Target, a CBM-cenC domain-containing protein from Candidatus Desantisbacteria: MIIPVFLIIAGLLTNGGFEEGKEAPAGWRVGTVGDVSGKVRWGKNIVFDNKISESGRSLKFLMNEPASEFSSIAANEGFGFESDLIPVEYGRKYLISADVRGEGKRPGAPLPSVIIFVKGFKDDPVKGKVMVYQFQMDCELKKPGEWKHFESDFTIPKETIKEVKVVLYAYYPAGIVWFDNVALEEIKGE

Starting binder, a 64-residue minibinder: GKYRTILYVLKLADGNTIEITQVINLDDPSDTEIEAKLFDPDGKEIPLDLTPYIMRRIYIALSN

Co-folded model of the target and the binder:
Amino acid sequence: MIIPVFLIIAGLLTNGGFEEGKEAPAGWRVGTVGDVSGKVRWGKNIVFDNKISESGRSLKFLMNEPASEFSSIAANEGFGFESDLIPVEYGRKYLISADVRGEGKRPGAPLPSVIIFVKGFKDDPVKGKVMVYQFQMDCELKKPGEWKHFESDFTIPKETIKEVKVVLYAYYPAGIVWFDNVALEEIKGE
Amino acid sequence: GKYRTILYVLKLADGNTIEITQVINLDDPSDTEIEAKLFDPDGKEIPLDLTPYIMRRIYIALSN
Repeated sequence: MIIPVFLIIAGLLTNGGFEEGKEAPAGWRVGTVGDVSGKVRWGKNIVFDNKISESGRSLKFLMNEPASEFSSIAANEGFGFESDLIPVEYGRKYLISADVRGEGKRPGAPLPSVIIFVKGFKDDPVKGKVMVYQFQMDCELKKPGEWKHFESDFTIPKETIKEVKVVLYAYYPAGIVWFDNVALEEIKGE
Repeated sequence: GKYRTILYVLKLADGNTIEITQVINLDDPSDTEIEAKLFDPDGKEIPLDLTPYIMRRIYIALSN
């Protein structure tokens, strides 16, 4: 019996393929970390792309807007898009993965920089959720218009970390970045 | 004594990893240091040169 190749990945991250939600993807929101992207908005700067995707539709960062010679995307003014909080356990090993595609502002221009953060949070009785750990995976794009798969493992290093958040981040230079098939999975047996 | 807690792990595009650790002097908590170490893909510590590229990656991690 030959089983068709379609994979239902029952990962820890909800809606990493961006198929759910009419206006914005369910379980995701524009990032507010660093307050550097106060001008970044869903529906203007971050949108769905129904034509360019690895599967179904993808998430698209339009980093050419506003269209200016220097771009509004400085190193500290990147676009961020954040997941819901995801329960994790101390000492367990996880795999973060995503498909990423980029285009420069014009032919021959350098591609945007892309990083995926996994931020670890503790519960504080006064401050609420407090970030106490961050793993990041550099997603270097070398060829425009080509989907590239990135993955990396990491371990939760502190007992106080109860939840993580996945952040899709792109910054200088200006251009377009697509994300699809974002997943967080536990690696068992290690 | 000193208390060490890892804050950031930066998996770089070349496969090297930067670990950023907070070191708190328990005898003088105002004496807090940040330590950065570089490791190759096999986990072996290698010299960390503070090139503009490395400094920018650290800056982005600390800013987010």

The site centred on a target strand running from V130 to D138. In the starting model, the binder's first strand paired with it through the backbone of L7, V9 and K11, while the binder's helix lay against target I115, F117 and Y171. All structures and binding outcomes described here were computed from models of the complex, and none was measured. Each mutant was compared with the parent sequence, meaning the best design up to that point.

The first mutant, L12F with R57K, was expected to reduce affinity sharply. Binder R57, on the helix, had formed a salt bridge with target D138 and a hydrogen bond to Y171, whereas L12, on the strand, only grazed D138. Lysine keeps the charge but has less reach, and phenylalanine adds bulk. The mutant could not be placed reliably on the target, and either mutation may have been responsible.

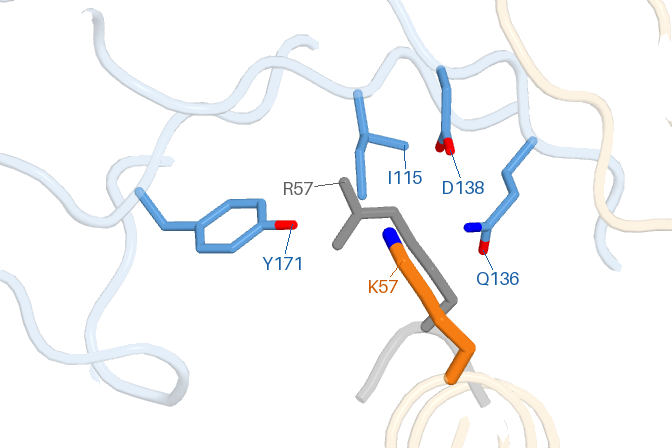
R57K overlaid on the parent's pose near target I115, Q136, D138 and Y171, with the old side chain gray, the new one orange and target residues blue. In every panel, a dashed line is a polar contact in that particular model; the text follows the consensus of the predictions, so the two can differ.

For Y8H with I54V, predicted affinity was much lower. Binder Y8 had rested against target Q134, and I54, on the helix, had no persistent target contact. Both replacements were smaller, but no dependable complex emerged to show why the pair fared so poorly.

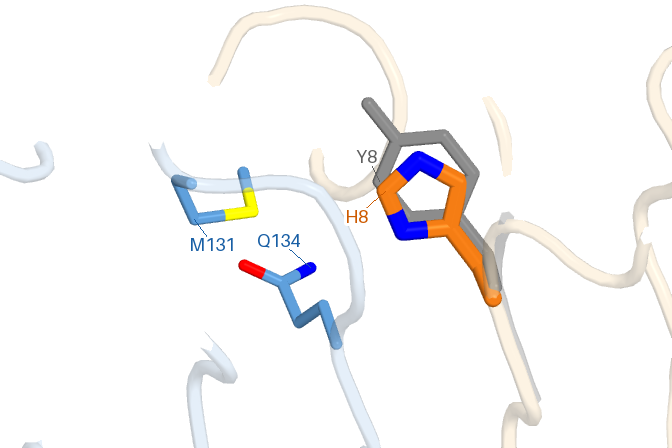
Y8H beside target M131 and Q134.

R4L with Y8N was computed to be favorable. Binder R4 had made no lasting contact, whereas leucine packed against target V130, a natural hydrophobic partner. N8 exchanged the tyrosine's packing for hydrogen bonds to Q134 and Q136. Strand pairing also extended, with binder L7 gaining a backbone hydrogen bond to V132, and I6 shifted from Y133 and P157 to V132. This mutant became the parent sequence.

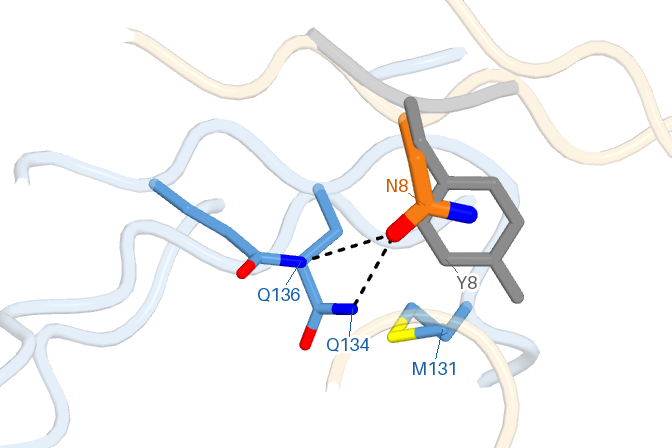
Y8N with target M131, Q134 and Q136.

With V9T and A61L, the modelled interface deteriorated markedly. Binder T9 kept the valine's backbone bonds to target Q134 and Q136 and its packing on F135, and L61 kept the helix's backbone bond to Q134. Binder N8 lost its bond to Q136, and Y59 its bond to N76. These changes hardly explained so large a decline, although a hydroxyl beside F135 or extra bulk at position 61 could have been costly.

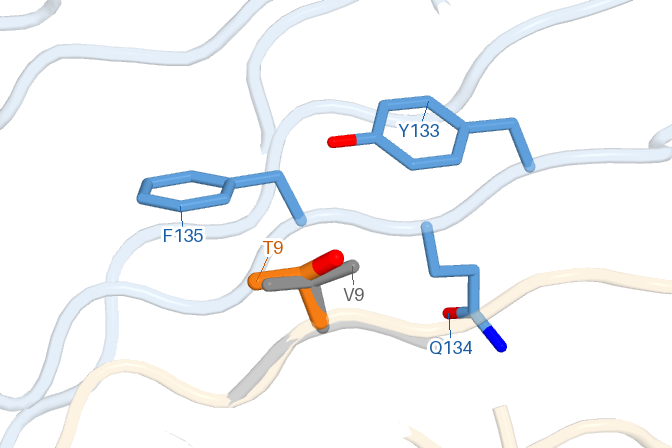
V9T near target Y133, Q134 and F135.

L10M left predicted affinity essentially unchanged. Methionine lay against target Q136 as leucine had, suggesting that either flexible or branched hydrophobic side chains could serve at this strand position. The mutation was not retained.

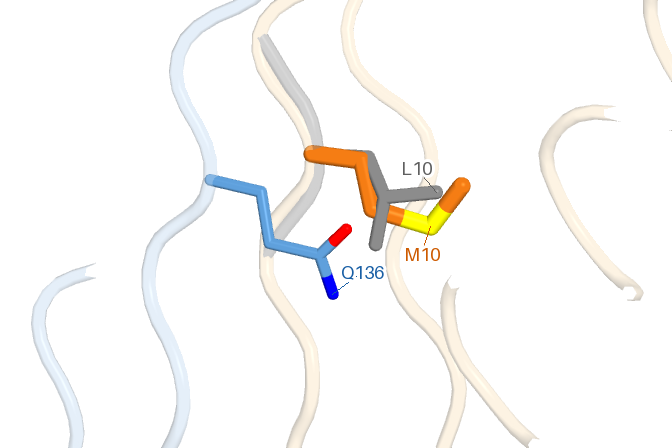
L10M next to target Q136.

The combination of L7R and A61S was computed to be strongly unfavorable. Binder L7 had paired with target V132 and Q134 while packing against Y133 and P157, and A61 had bonded to Q134 through its backbone. No reliable binding pose was found. A charged arginine seemed ill suited to the leucine's nonpolar surroundings, but the serine could also have contributed.

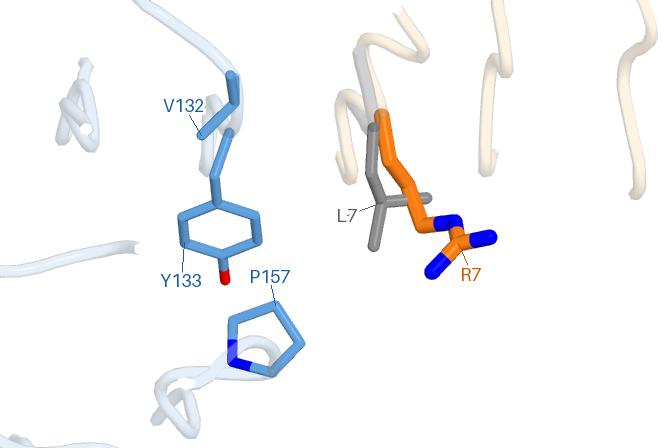
L7R overlaid on the parent's pose, with target V132, Y133 and P157.

Predicted affinity fell steeply for K11E with R56Y. Binder K11 had lain along target F135 and paired with the backbone of Q136 and D138, while R56 only brushed A75, Y171 and Y172. The mutant's placement was uncertain. Glutamate may have been disfavored near the acidic D138, though its effect could not be separated from that of the tyrosine.

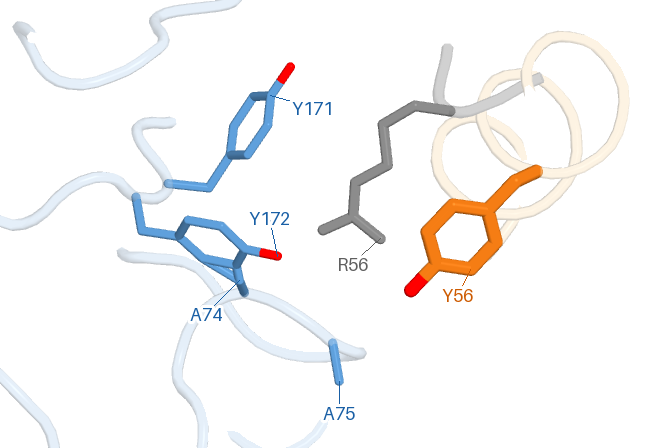
R56Y overlaid on the parent's pose, with target A74, A75, Y171 and Y172.

V9K alone was expected to reduce affinity greatly. Binder V9 had sat in the middle of the paired strand, bonded to target Q134 and Q136 and packed against F135, and lysine gave no convincing complex. Valine favors strand geometry and complements an aromatic surface, so the position probably needed a compact, nonpolar residue, consistent with the earlier mutant containing V9T.

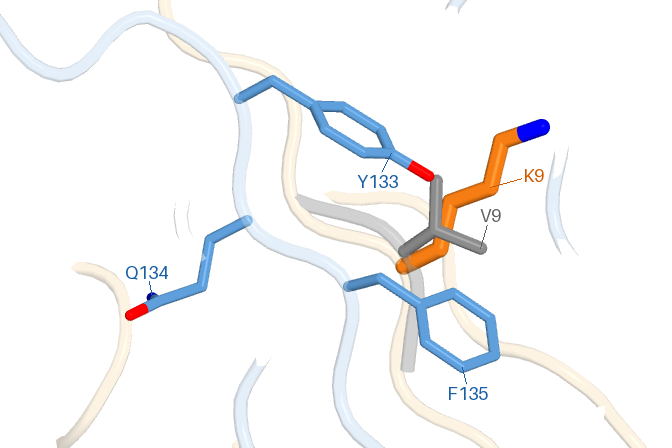
V9K overlaid on the parent's pose, with target Y133, Q134 and F135.

N8Y, which restored the original residue, was expected to enhance affinity. The asparagine's hydrogen bonds to target Q134 and Q136 gave way to packing against M131 and Q134, and binder R57 regained its bond to Y171. A broad aromatic face apparently served better here than a small polar group. This mutant became the parent sequence. Because it differed from the start only by R4L, it also identified that mutation as the source of the earlier gain.

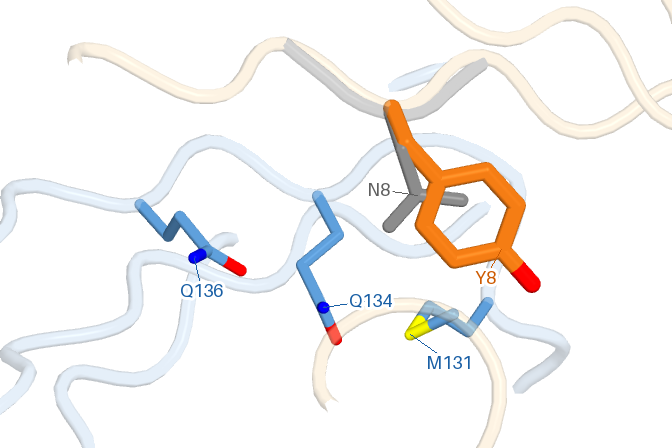
N8Y with target M131, Q134 and Q136.

For L4M, K11D and L12V together, predicted affinity was lower. Binder M4 still packed against target V130, and V12 gave up a marginal contact with D138. D11 retained the packing on F135 and bonded to S152, but lost the backbone bond to D138, while binder A13 left E140. The shorter, acidic residue may have loosened this end of the strand, although it was not tested alone.

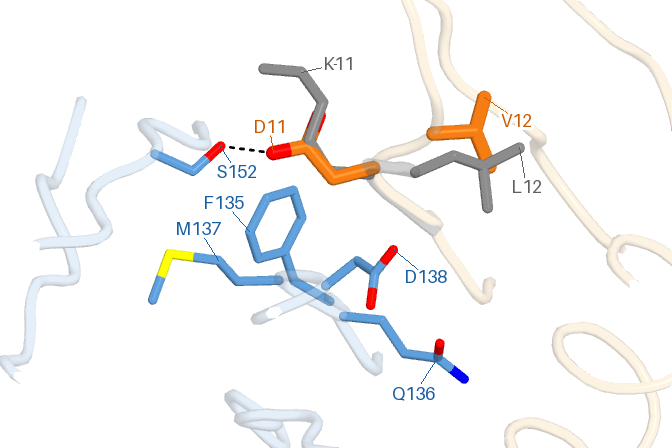
K11D and L12V near target F135, Q136, M137, D138 and S152.

The modelled interface improved with I18V, R57Q and S63N. Binder Q57 gave up the arginine's salt bridge to target D138 and its bond to Y171, instead hydrogen bonding to Q136 and packing against D138. Binder Y53 now bonded to D138, R56 packed against Y171, and I60 against I115. V18, on the second strand, made no steady contact, like the isoleucine before it, and N63 grazed A75 instead of V33 and N76. The contacts pointed to glutamine letting the helix settle more closely, but its contribution was not isolated. All three mutations passed into the parent sequence.

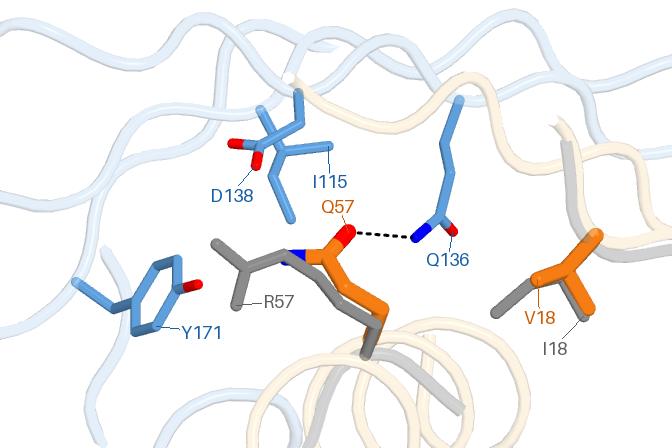
R57Q and I18V, with target I115, Q136, D138 and Y171.

I6Y, L7R and N64R were together computed to be highly unfavorable. Binder I6 had packed against target V132, L7 against Y133 and P157, and the terminal N64 against V33 and F117, with a backbone bond to K119. The larger replacements yielded no trustworthy pose. The recurrence of L7R cast suspicion on it, without clearing the other mutations.

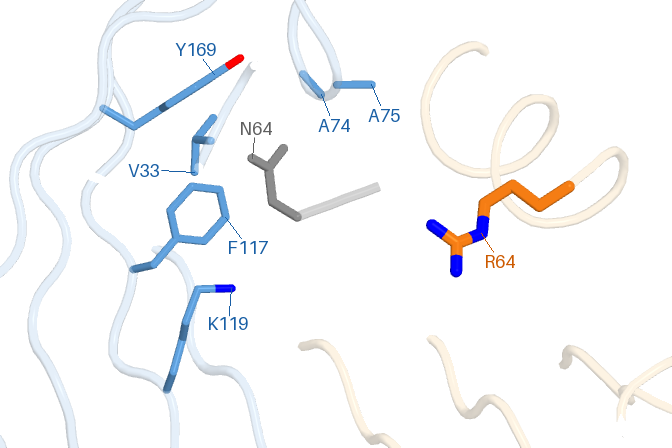
N64R overlaid on the parent's pose, with target V33, A74, A75, F117, K119 and Y169.

A61N was expected to reduce affinity. The asparagine kept the backbone bond to target Q134 and added hydrogen bonds to Q134 and Q136. However, binder Q57 lost its backbone bond to Q136 and its packing on D138, and K11 lost its bond to S152. The larger side chain probably disturbed the seating of the helix, at a cost its new bonds did not repay.

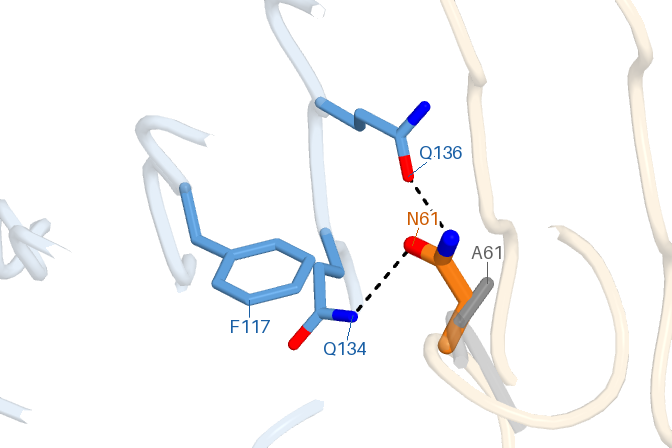
A61N near target F117, Q134 and Q136.

K11R was computed to be about neutral. Arginine preserved the lysine's contacts with target F135, Q136, D138 and S152, and added a salt bridge and a hydrogen bond to D153. Those additions may have been too exposed to solvent to matter much. The parent sequence kept lysine.

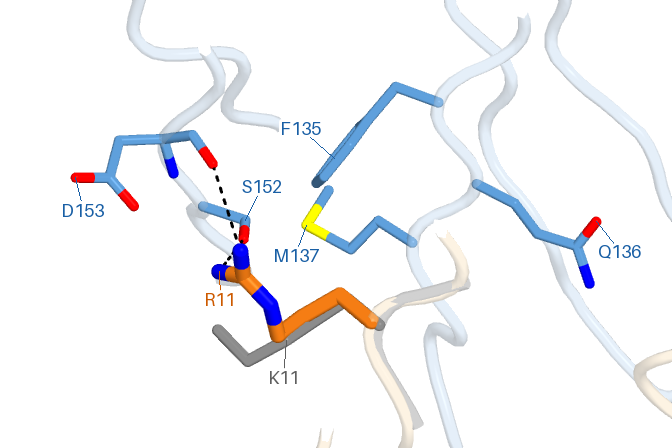
K11R with target F135, Q136, M137, S152 and D153.

With L12D and Q57E, predicted affinity was far lower. Binder E57 still bonded to target Q136, but lost the glutamine's backbone bond to it and brought a negative charge close to D138. D12, like the leucine, lay just within reach of D138. Repulsion was a likely cause, although the share of each new carboxylate was unknown.

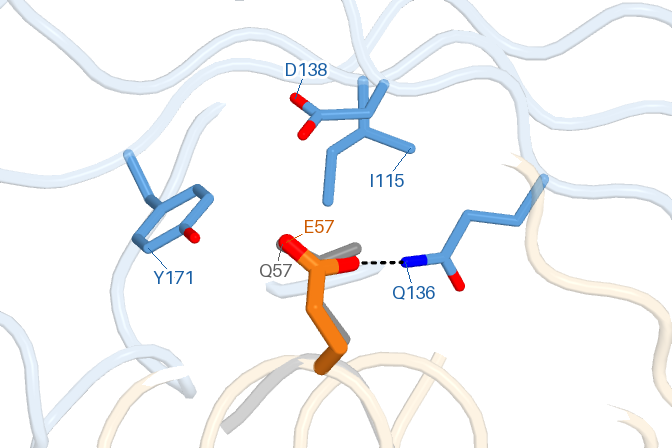
Q57E near target I115, Q136, D138 and Y171.

The modelled interface deteriorated severely with L10Y, K11H and A61Q. Binder L10 had packed against target Q136, K11 had contacted F135 and S152 while pairing with the strand, and A61 had bonded to Q134. No credible pose remained. Crowding at position 61 would fit the A61N result, but the rings introduced at positions 10 and 11 could also have interfered.

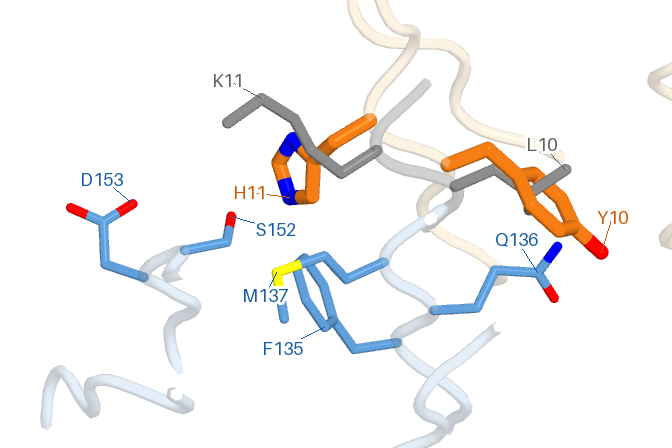
K11H and L10Y overlaid on the parent's pose, with target F135, Q136, M137, S152 and D153.

L26A had no appreciable effect on predicted affinity. Binder L26, in a loop, had only skimmed target K127, and alanine made no persistent contact, suggesting that the position was peripheral. The mutation was not kept.

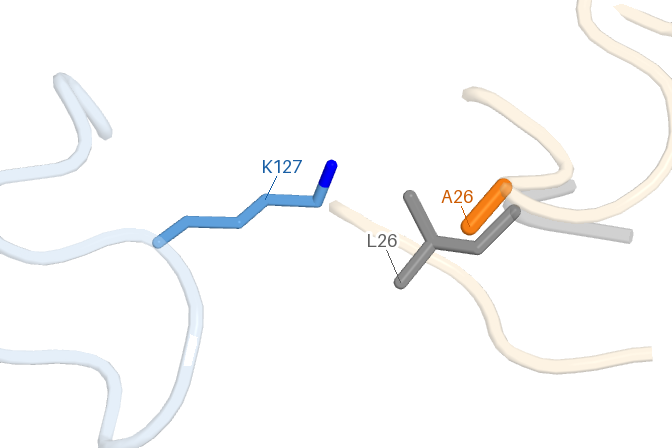
L26A beside target K127.

The best design overall carried R4L, I18V, R57Q and S63N. Its interface was modelled with confidence, and its predicted affinity was much higher than that of the starting binder.

Final binder: GKYLTILYVLKLADGNTVEITQVINLDDPSDTEIEAKLFDPDGKEIPLDLTPYIMRQIYIALNN

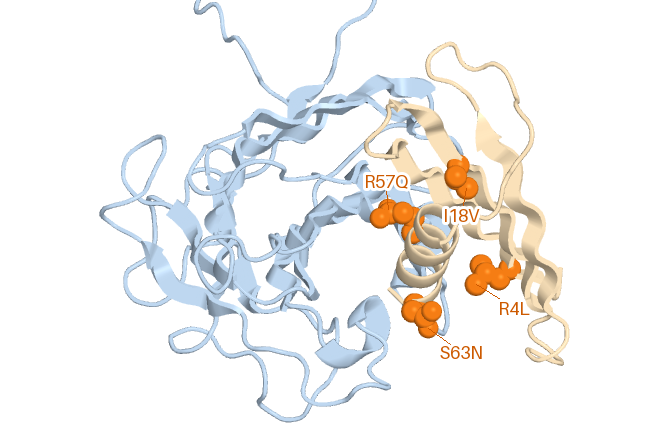
The final complex, with the target pale blue, the binder pale orange and side chains that differ from the start as orange spheres.

The predictions favored a binder strand paired with target V132 to D138 through positions 7, 9 and 11. Its preferred side chains were leucine at 4 against V130, leucine at 7 against Y133 and P157, tyrosine at 8 over M131 and Q134, compact nonpolar valine at 9 against F135, leucine or methionine at 10, and a long basic residue at 11. On the helix, the best model had neutral glutamine at 57 beside Q136 and D138, a small alanine at 61, and hydrophobic I60 against I115, F117 and Y171, although position 60 was never varied. The predictions argued against lysine at 9 and asparagine at 61 and, on evidence from combined mutations only, against arginine at 7, other larger residues at 61 and acidic residues near D138. Extra hydrogen bonds or salt bridges did not in themselves raise predicted affinity.